# Side-chain swaps in a minibinder for pyrroline-5-carboxylate reductase

The starting design is a helical minibinder of 92 residues, modelled against a stretch of pyrroline-5-carboxylate reductase from Rhodobacterales. All the structures and outcomes here come from computation, and none has been measured in an experiment.

Target sequence: MTLVADDLAQQALEIWEVTRDDDIFDQVTKIIGTSSQTLEEAFKTAVRVRRAEKRAREMLAEEKAKLGKG

Starting design: SGPREIAEEIIRRLEGIIRLLKKIAAALAQGGDDSAASRLIRKLALRSVKKALKKLVKLYKKAAKEGGVPKKFLRRIKRLIKQAKRALKKVQ

The binder meets the target with its first two helices. On helix 1, I17 and L20 rest against target V18, K23 forms a salt bridge with target E14, and R13 lies against the similarly charged target R20.

On helix 2, L40 touches target I31, I41 meets target L8 and Q11, and L44 sits among target I24, Q27, V28 and I31. Binder A45 faces target I15, and binder A52 faces target T19. Among the polar side chains of this helix, R47 hydrogen-bonds to target Q27, S48 hydrogen-bonds to target T19, and K51 pairs with target D21 and D23.

Each round makes one swap in the binder and compares the result with the best design so far.

## Round 1: A52Y

Q: What happens when A52, on the binder's second helix, becomes tyrosine?

A: The swap is predicted to diminish binding. Alanine's methyl group rests against target T19, whereas the tyrosine variant cannot be placed on the target with confidence. A plausible reading is that the helices come too close here to admit an aromatic ring. The starting design stays.

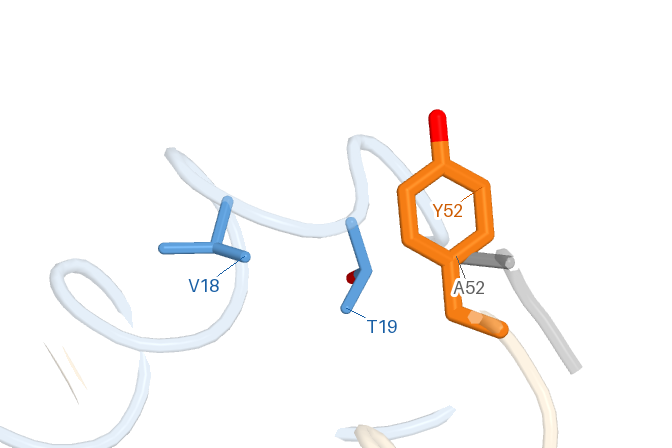
A52Y beside target V18 and T19, with the old side chain in gray, the new one in orange and the target's residues in blue. Throughout, dashed lines are the polar contacts of just the one model drawn; the text follows the consensus of the predictions, so the two can differ.

## Round 2: L44F

Q: How does the binder fare with phenylalanine in place of L44?

A: L44F is expected to hurt. Leucine nestles among target I24, Q27, V28 and I31, a largely nonpolar hollow, and with phenylalanine the docking becomes uncertain. Both side chains are hydrophobic, so the likely difficulty is shape: a broad, rigid ring may not settle where leucine's forked tip does. Leucine is kept.

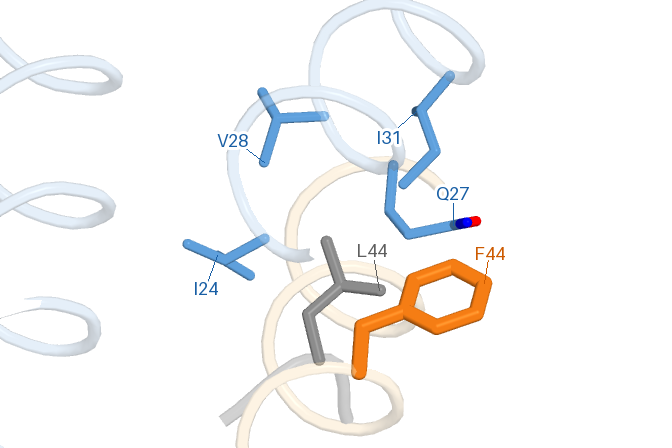
L44F with target I24, Q27, V28 and I31.

## Round 3: R13N

Q: What does asparagine do at position 13, on the binder's first helix?

A: Predicted binding is reduced. Binder R13 lies against target R20, and two positive charges so close together might look like a flaw. Yet the short, neutral asparagine leaves no dependable model of the complex. Arginines can stack despite their charge, and that contact may be worth more than the repulsion costs. R13 remains.

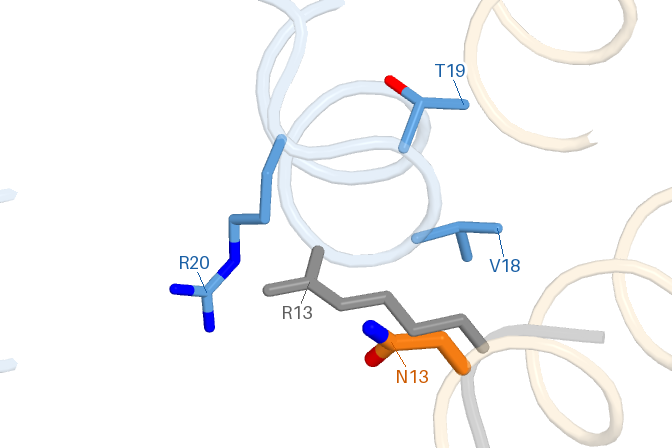
R13N near target V18, T19 and R20.

## Round 4: R13E

Q: And if the same position takes glutamate?

A: R13E is predicted to be strongly deleterious. In principle glutamate could turn the like-charge contact with target R20 into a salt bridge, but no reliable arrangement emerges to show one. The target also carries acidic residues in this region, including E17 and D21, so a positive side chain may suit the neighborhood better than R20 alone suggests. The swap is dropped.

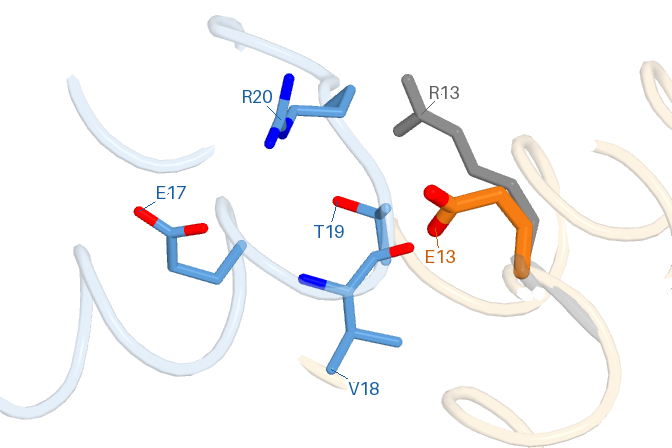
R13E, laid onto the earlier design's pose, with target E17, V18, T19 and R20.

## Round 5: L40M

Q: What comes of exchanging L40, on helix 2, for methionine?

A: This swap is predicted to boost binding. Methionine keeps leucine's contact with target I31, while the neighboring binder residue I41 trades target L8 for target I15. The longer, more flexible side chain may adapt better to this nonpolar surface, although the contacts alone do not establish the cause. The L40M variant becomes the best design so far.

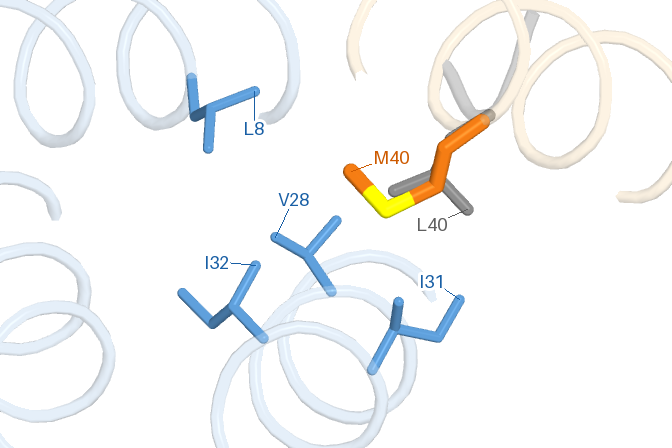
L40M with target L8, V28, I31 and I32.

## Round 6: V49L

Q: How does leucine compare with valine at binder position 49?

A: Predicted binding is essentially unchanged. Valine only grazes target T19, and leucine just brushes target V18 and T19. Elsewhere, binder L20 and I41 both lose contact with target I15, at no evident net cost. Position 49 seems peripheral enough to accept either side chain, and the design continues with valine.

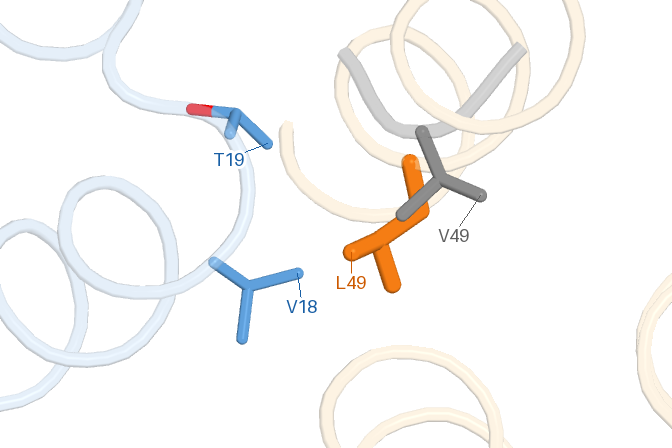
V49L next to target V18 and T19.

## Round 7: G16K

Q: What is the effect of lysine at G16, on helix 1?

A: G16K is expected to hurt badly. Glycine makes only glancing contact with target V18, and with lysine the binder's placement is no longer trustworthy. Glycine may matter for the room it leaves, since having no side chain lets a helix approach its partner closely. It stays in the design.

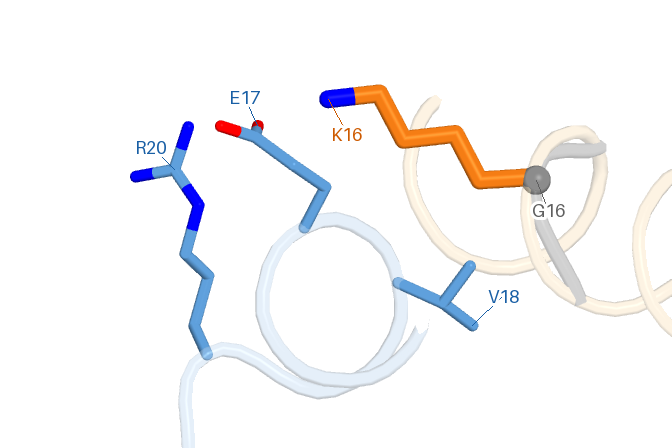
G16K near target E17, V18 and R20.

## Round 8: R13L

Q: What does leucine do in place of binder R13?

A: It is predicted to diminish binding sharply. Arginine lies along target R20 in the best design so far, while the leucine variant has no well-defined position on the target. Leucine offers a nonpolar surface but lacks arginine's reach and flat, charged tip, either of which may be needed here. Arginine is retained.

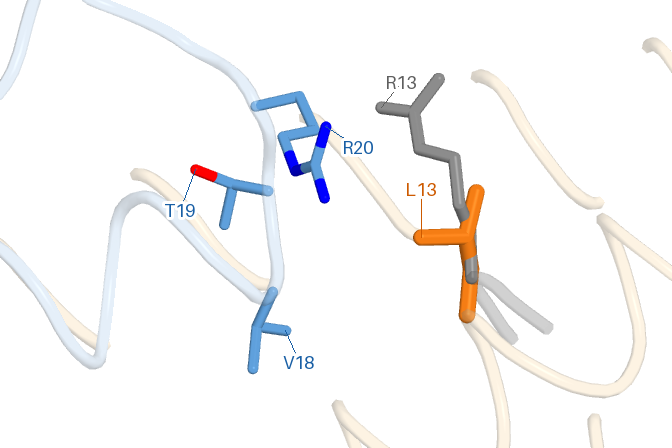
R13L with target V18, T19 and R20.

## Round 9: L44I

Q: What follows when binder L44 becomes its isomer, isoleucine?

A: Predicted binding is greatly reduced. Leucine's fit against target I24, Q27, V28 and I31 gives way to an uncertain complex. Isoleucine has the same volume but branches closer to the backbone. Together with L44F, this suggests that the hollow selects for shape as well as hydrophobicity, and L44 stays.

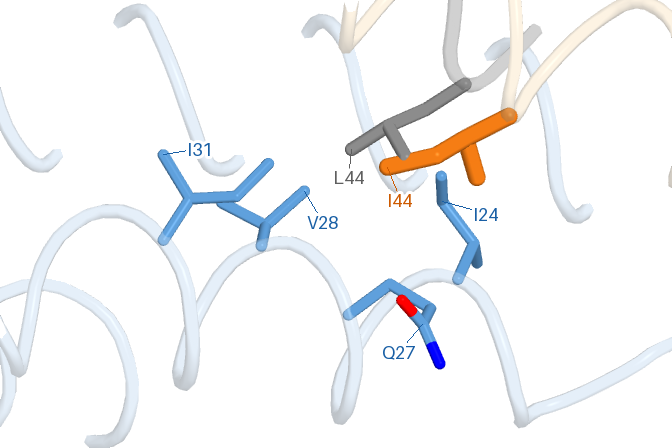
L44I among target I24, Q27, V28 and I31.

## Round 10: I41Q

Q: How does glutamine fare at position 41 of helix 2?

A: The swap is predicted to be very harmful. Isoleucine presses against target Q11 and I15, and the glutamine variant cannot be docked convincingly. An amide might have paired with target Q11, but much of the surrounding surface is nonpolar, and burying a polar group there is probably costly. I41 is kept.

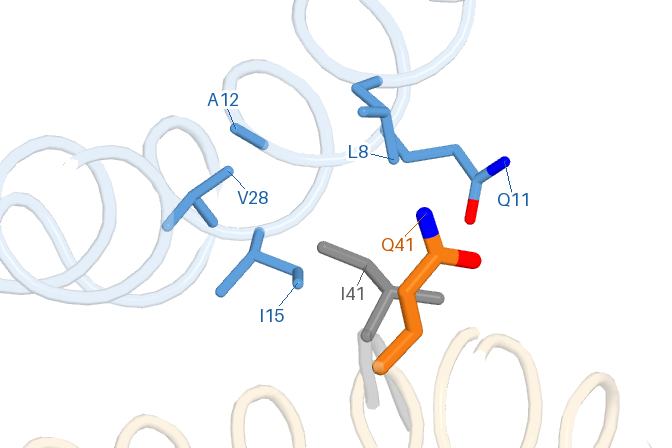
I41Q with target L8, Q11, A12, I15 and V28.

## Round 11: K51Y

Q: What happens if binder K51 is swapped for tyrosine?

A: A large drop in binding is predicted. Lysine forms salt bridges with target D21 and D23, whereas tyrosine only skims target D21. Removing the positive charge that complements this acidic patch is the likely cause, and lysine stays.

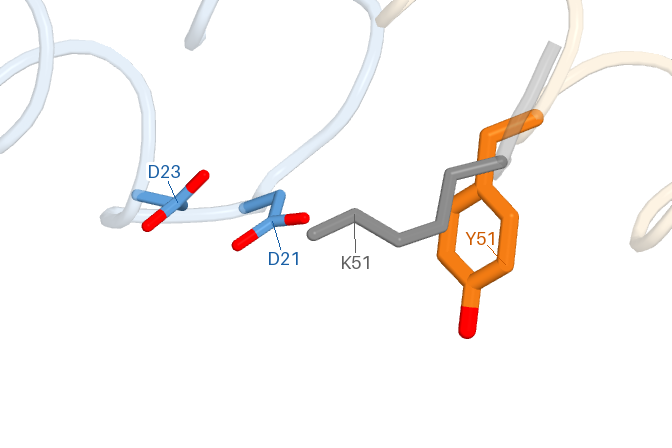
K51Y beside target D21 and D23.

## Round 12: R13V

Q: What about valine at binder position 13?

A: R13V is expected to hurt considerably. Arginine's contact with target R20 disappears, leaving only a faint touch between valine and target V18. Asparagine, glutamate, leucine and valine differ widely in chemistry, but all are shorter than arginine and none is positive. Length, charge or both may therefore matter, and R13 is carried forward.

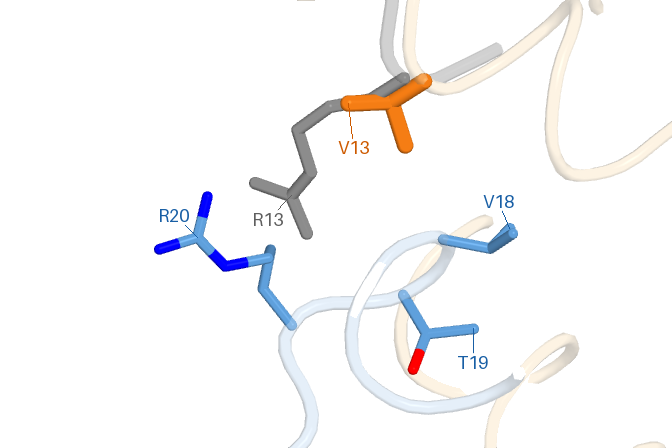
R13V near target V18, T19 and R20.

## Round 13: A45S

Q: What does serine do in place of A45, on helix 2?

A: The swap is predicted to be highly deleterious. Alanine touches target I15, and with serine the model cannot settle on a credible complex. Serine's hydroxyl would sit close to that nonpolar side chain, perhaps without a hydrogen-bond partner, and serine also favors helices less than alanine does. The swap is not adopted.

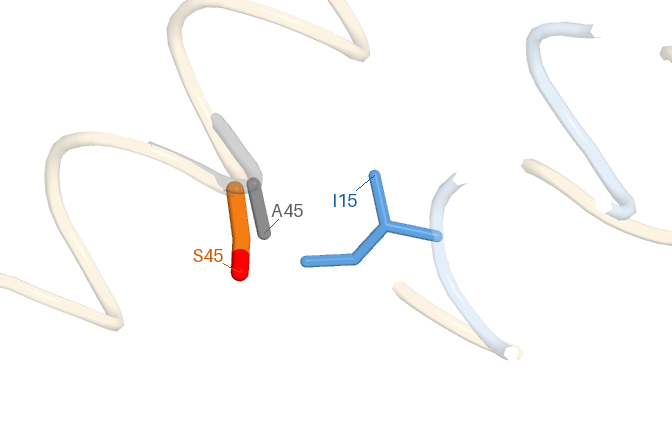
A45S facing target I15.

## Round 14: M40A

Q: How does the design respond to alanine at binder position 40?

A: Predicted binding is much reduced. Alanine still touches target I31, but binder I41 loses target I15. That loss also occurs with the neutral V49L, so it is unlikely to be the whole explanation. More probably, a methyl group covers too little of the surface that leucine and methionine can reach. M40 remains.

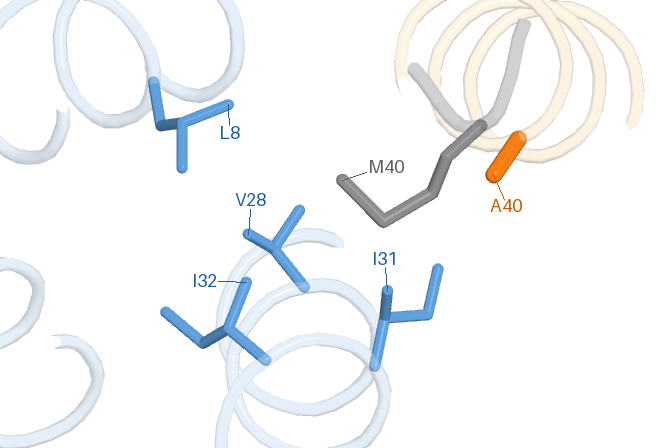
M40A with target L8, V28, I31 and I32.

## Round 15: A45Y

Q: What does tyrosine do in place of binder A45?

A: A45Y is predicted to boost binding substantially. Where alanine touches only target I15, tyrosine lies against target Q11, I15 and I24 and hydrogen-bonds to Q11. The binder also shifts on the target. Its I41 leaves target Q11 and I15 for I31, its R13 gains target V18, and its L20 gains target E14.

The ring appears to fill space that alanine leaves open. Unlike serine, tyrosine can present a nonpolar face to target I15 while carrying its hydroxyl out to a polar partner, though the shift may contribute too. L40M/A45Y is now the best design so far.

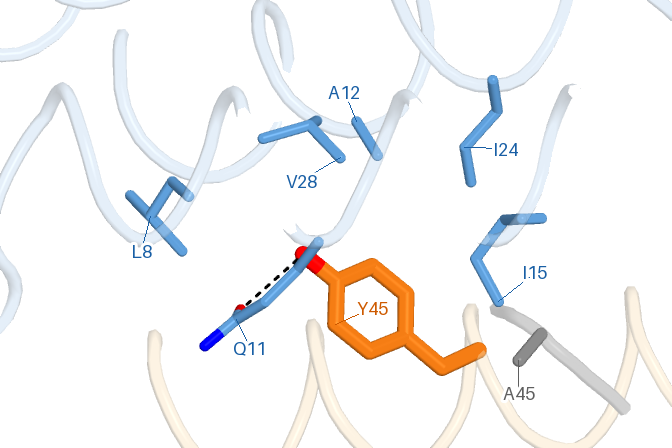
A45Y with target L8, Q11, A12, I15, I24 and V28.

## Round 16: S38Y

Q: What comes of tyrosine at S38, on the binder's second helix?

A: This swap is predicted to be very harmful. Serine grazes target L3, and tyrosine does no more than graze target V4, so the ring adds little contact. Meanwhile binder Y45 gains target V28 but loses its hydrogen bond to target Q11. The added bulk may disturb the way Y45 is seated, and serine is kept.

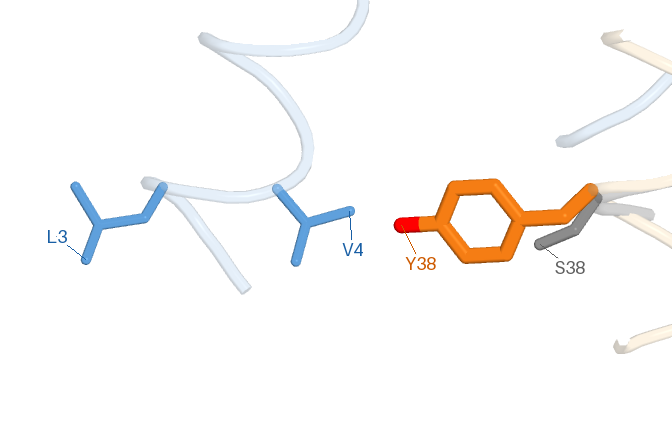
S38Y near target L3 and V4.

## The resulting design

The best design overall is L40M/A45Y. Its interface is modelled with confidence, and its predicted binding is far better than that of the starting design.

Final sequence: SGPREIAEEIIRRLEGIIRLLKKIAAALAQGGDDSAASRMIRKLYLRSVKKALKKLVKLYKKAAKEGGVPKKFLRRIKRLIKQAKRALKKVQ

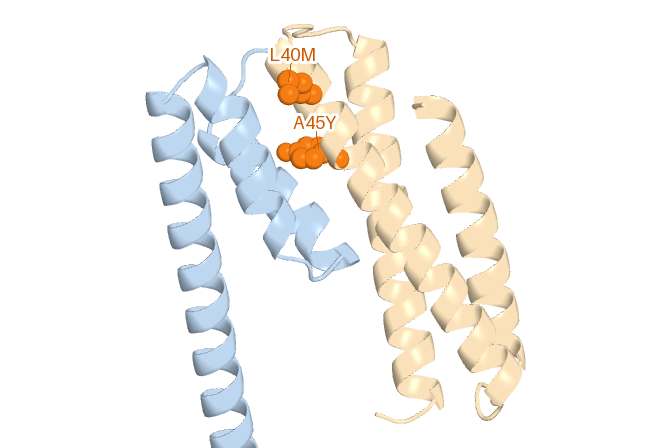
The whole final complex, with the target in pale blue, the binder in pale orange and the side chains that differ from the start as orange spheres.

## What this target wants from a binder

The predictions favor a closely fitted, largely hydrophobic face on binder helix 2. That means a long, flexible methionine at 40 against target I31, a nonpolar isoleucine at 41 against target L8 and I31, and leucine at 44 among target I24, Q27, V28 and I31. Tyrosine at 45 brings the largest predicted gain, covering target I15 and I24 and hydrogen-bonding to target Q11.

On helix 1, the modelled interface has I17 and L20 against target V18 and K23 paired with target E14, though these positions are not varied. Arginine is preferred at 13 despite the nearby target R20. Lysine is preferred over tyrosine at 51, although its earlier salt bridges to target D21 and D23 are not evident in the final model.

The predictions disfavor bulky replacements for binder G16, S38 and A52, glutamine at 41, serine at 45, alanine at 40, and phenylalanine or isoleucine at 44. Extra bulk is favored where it can lie against the target's nonpolar surface, and the small residues near the edges of the interface are best left small.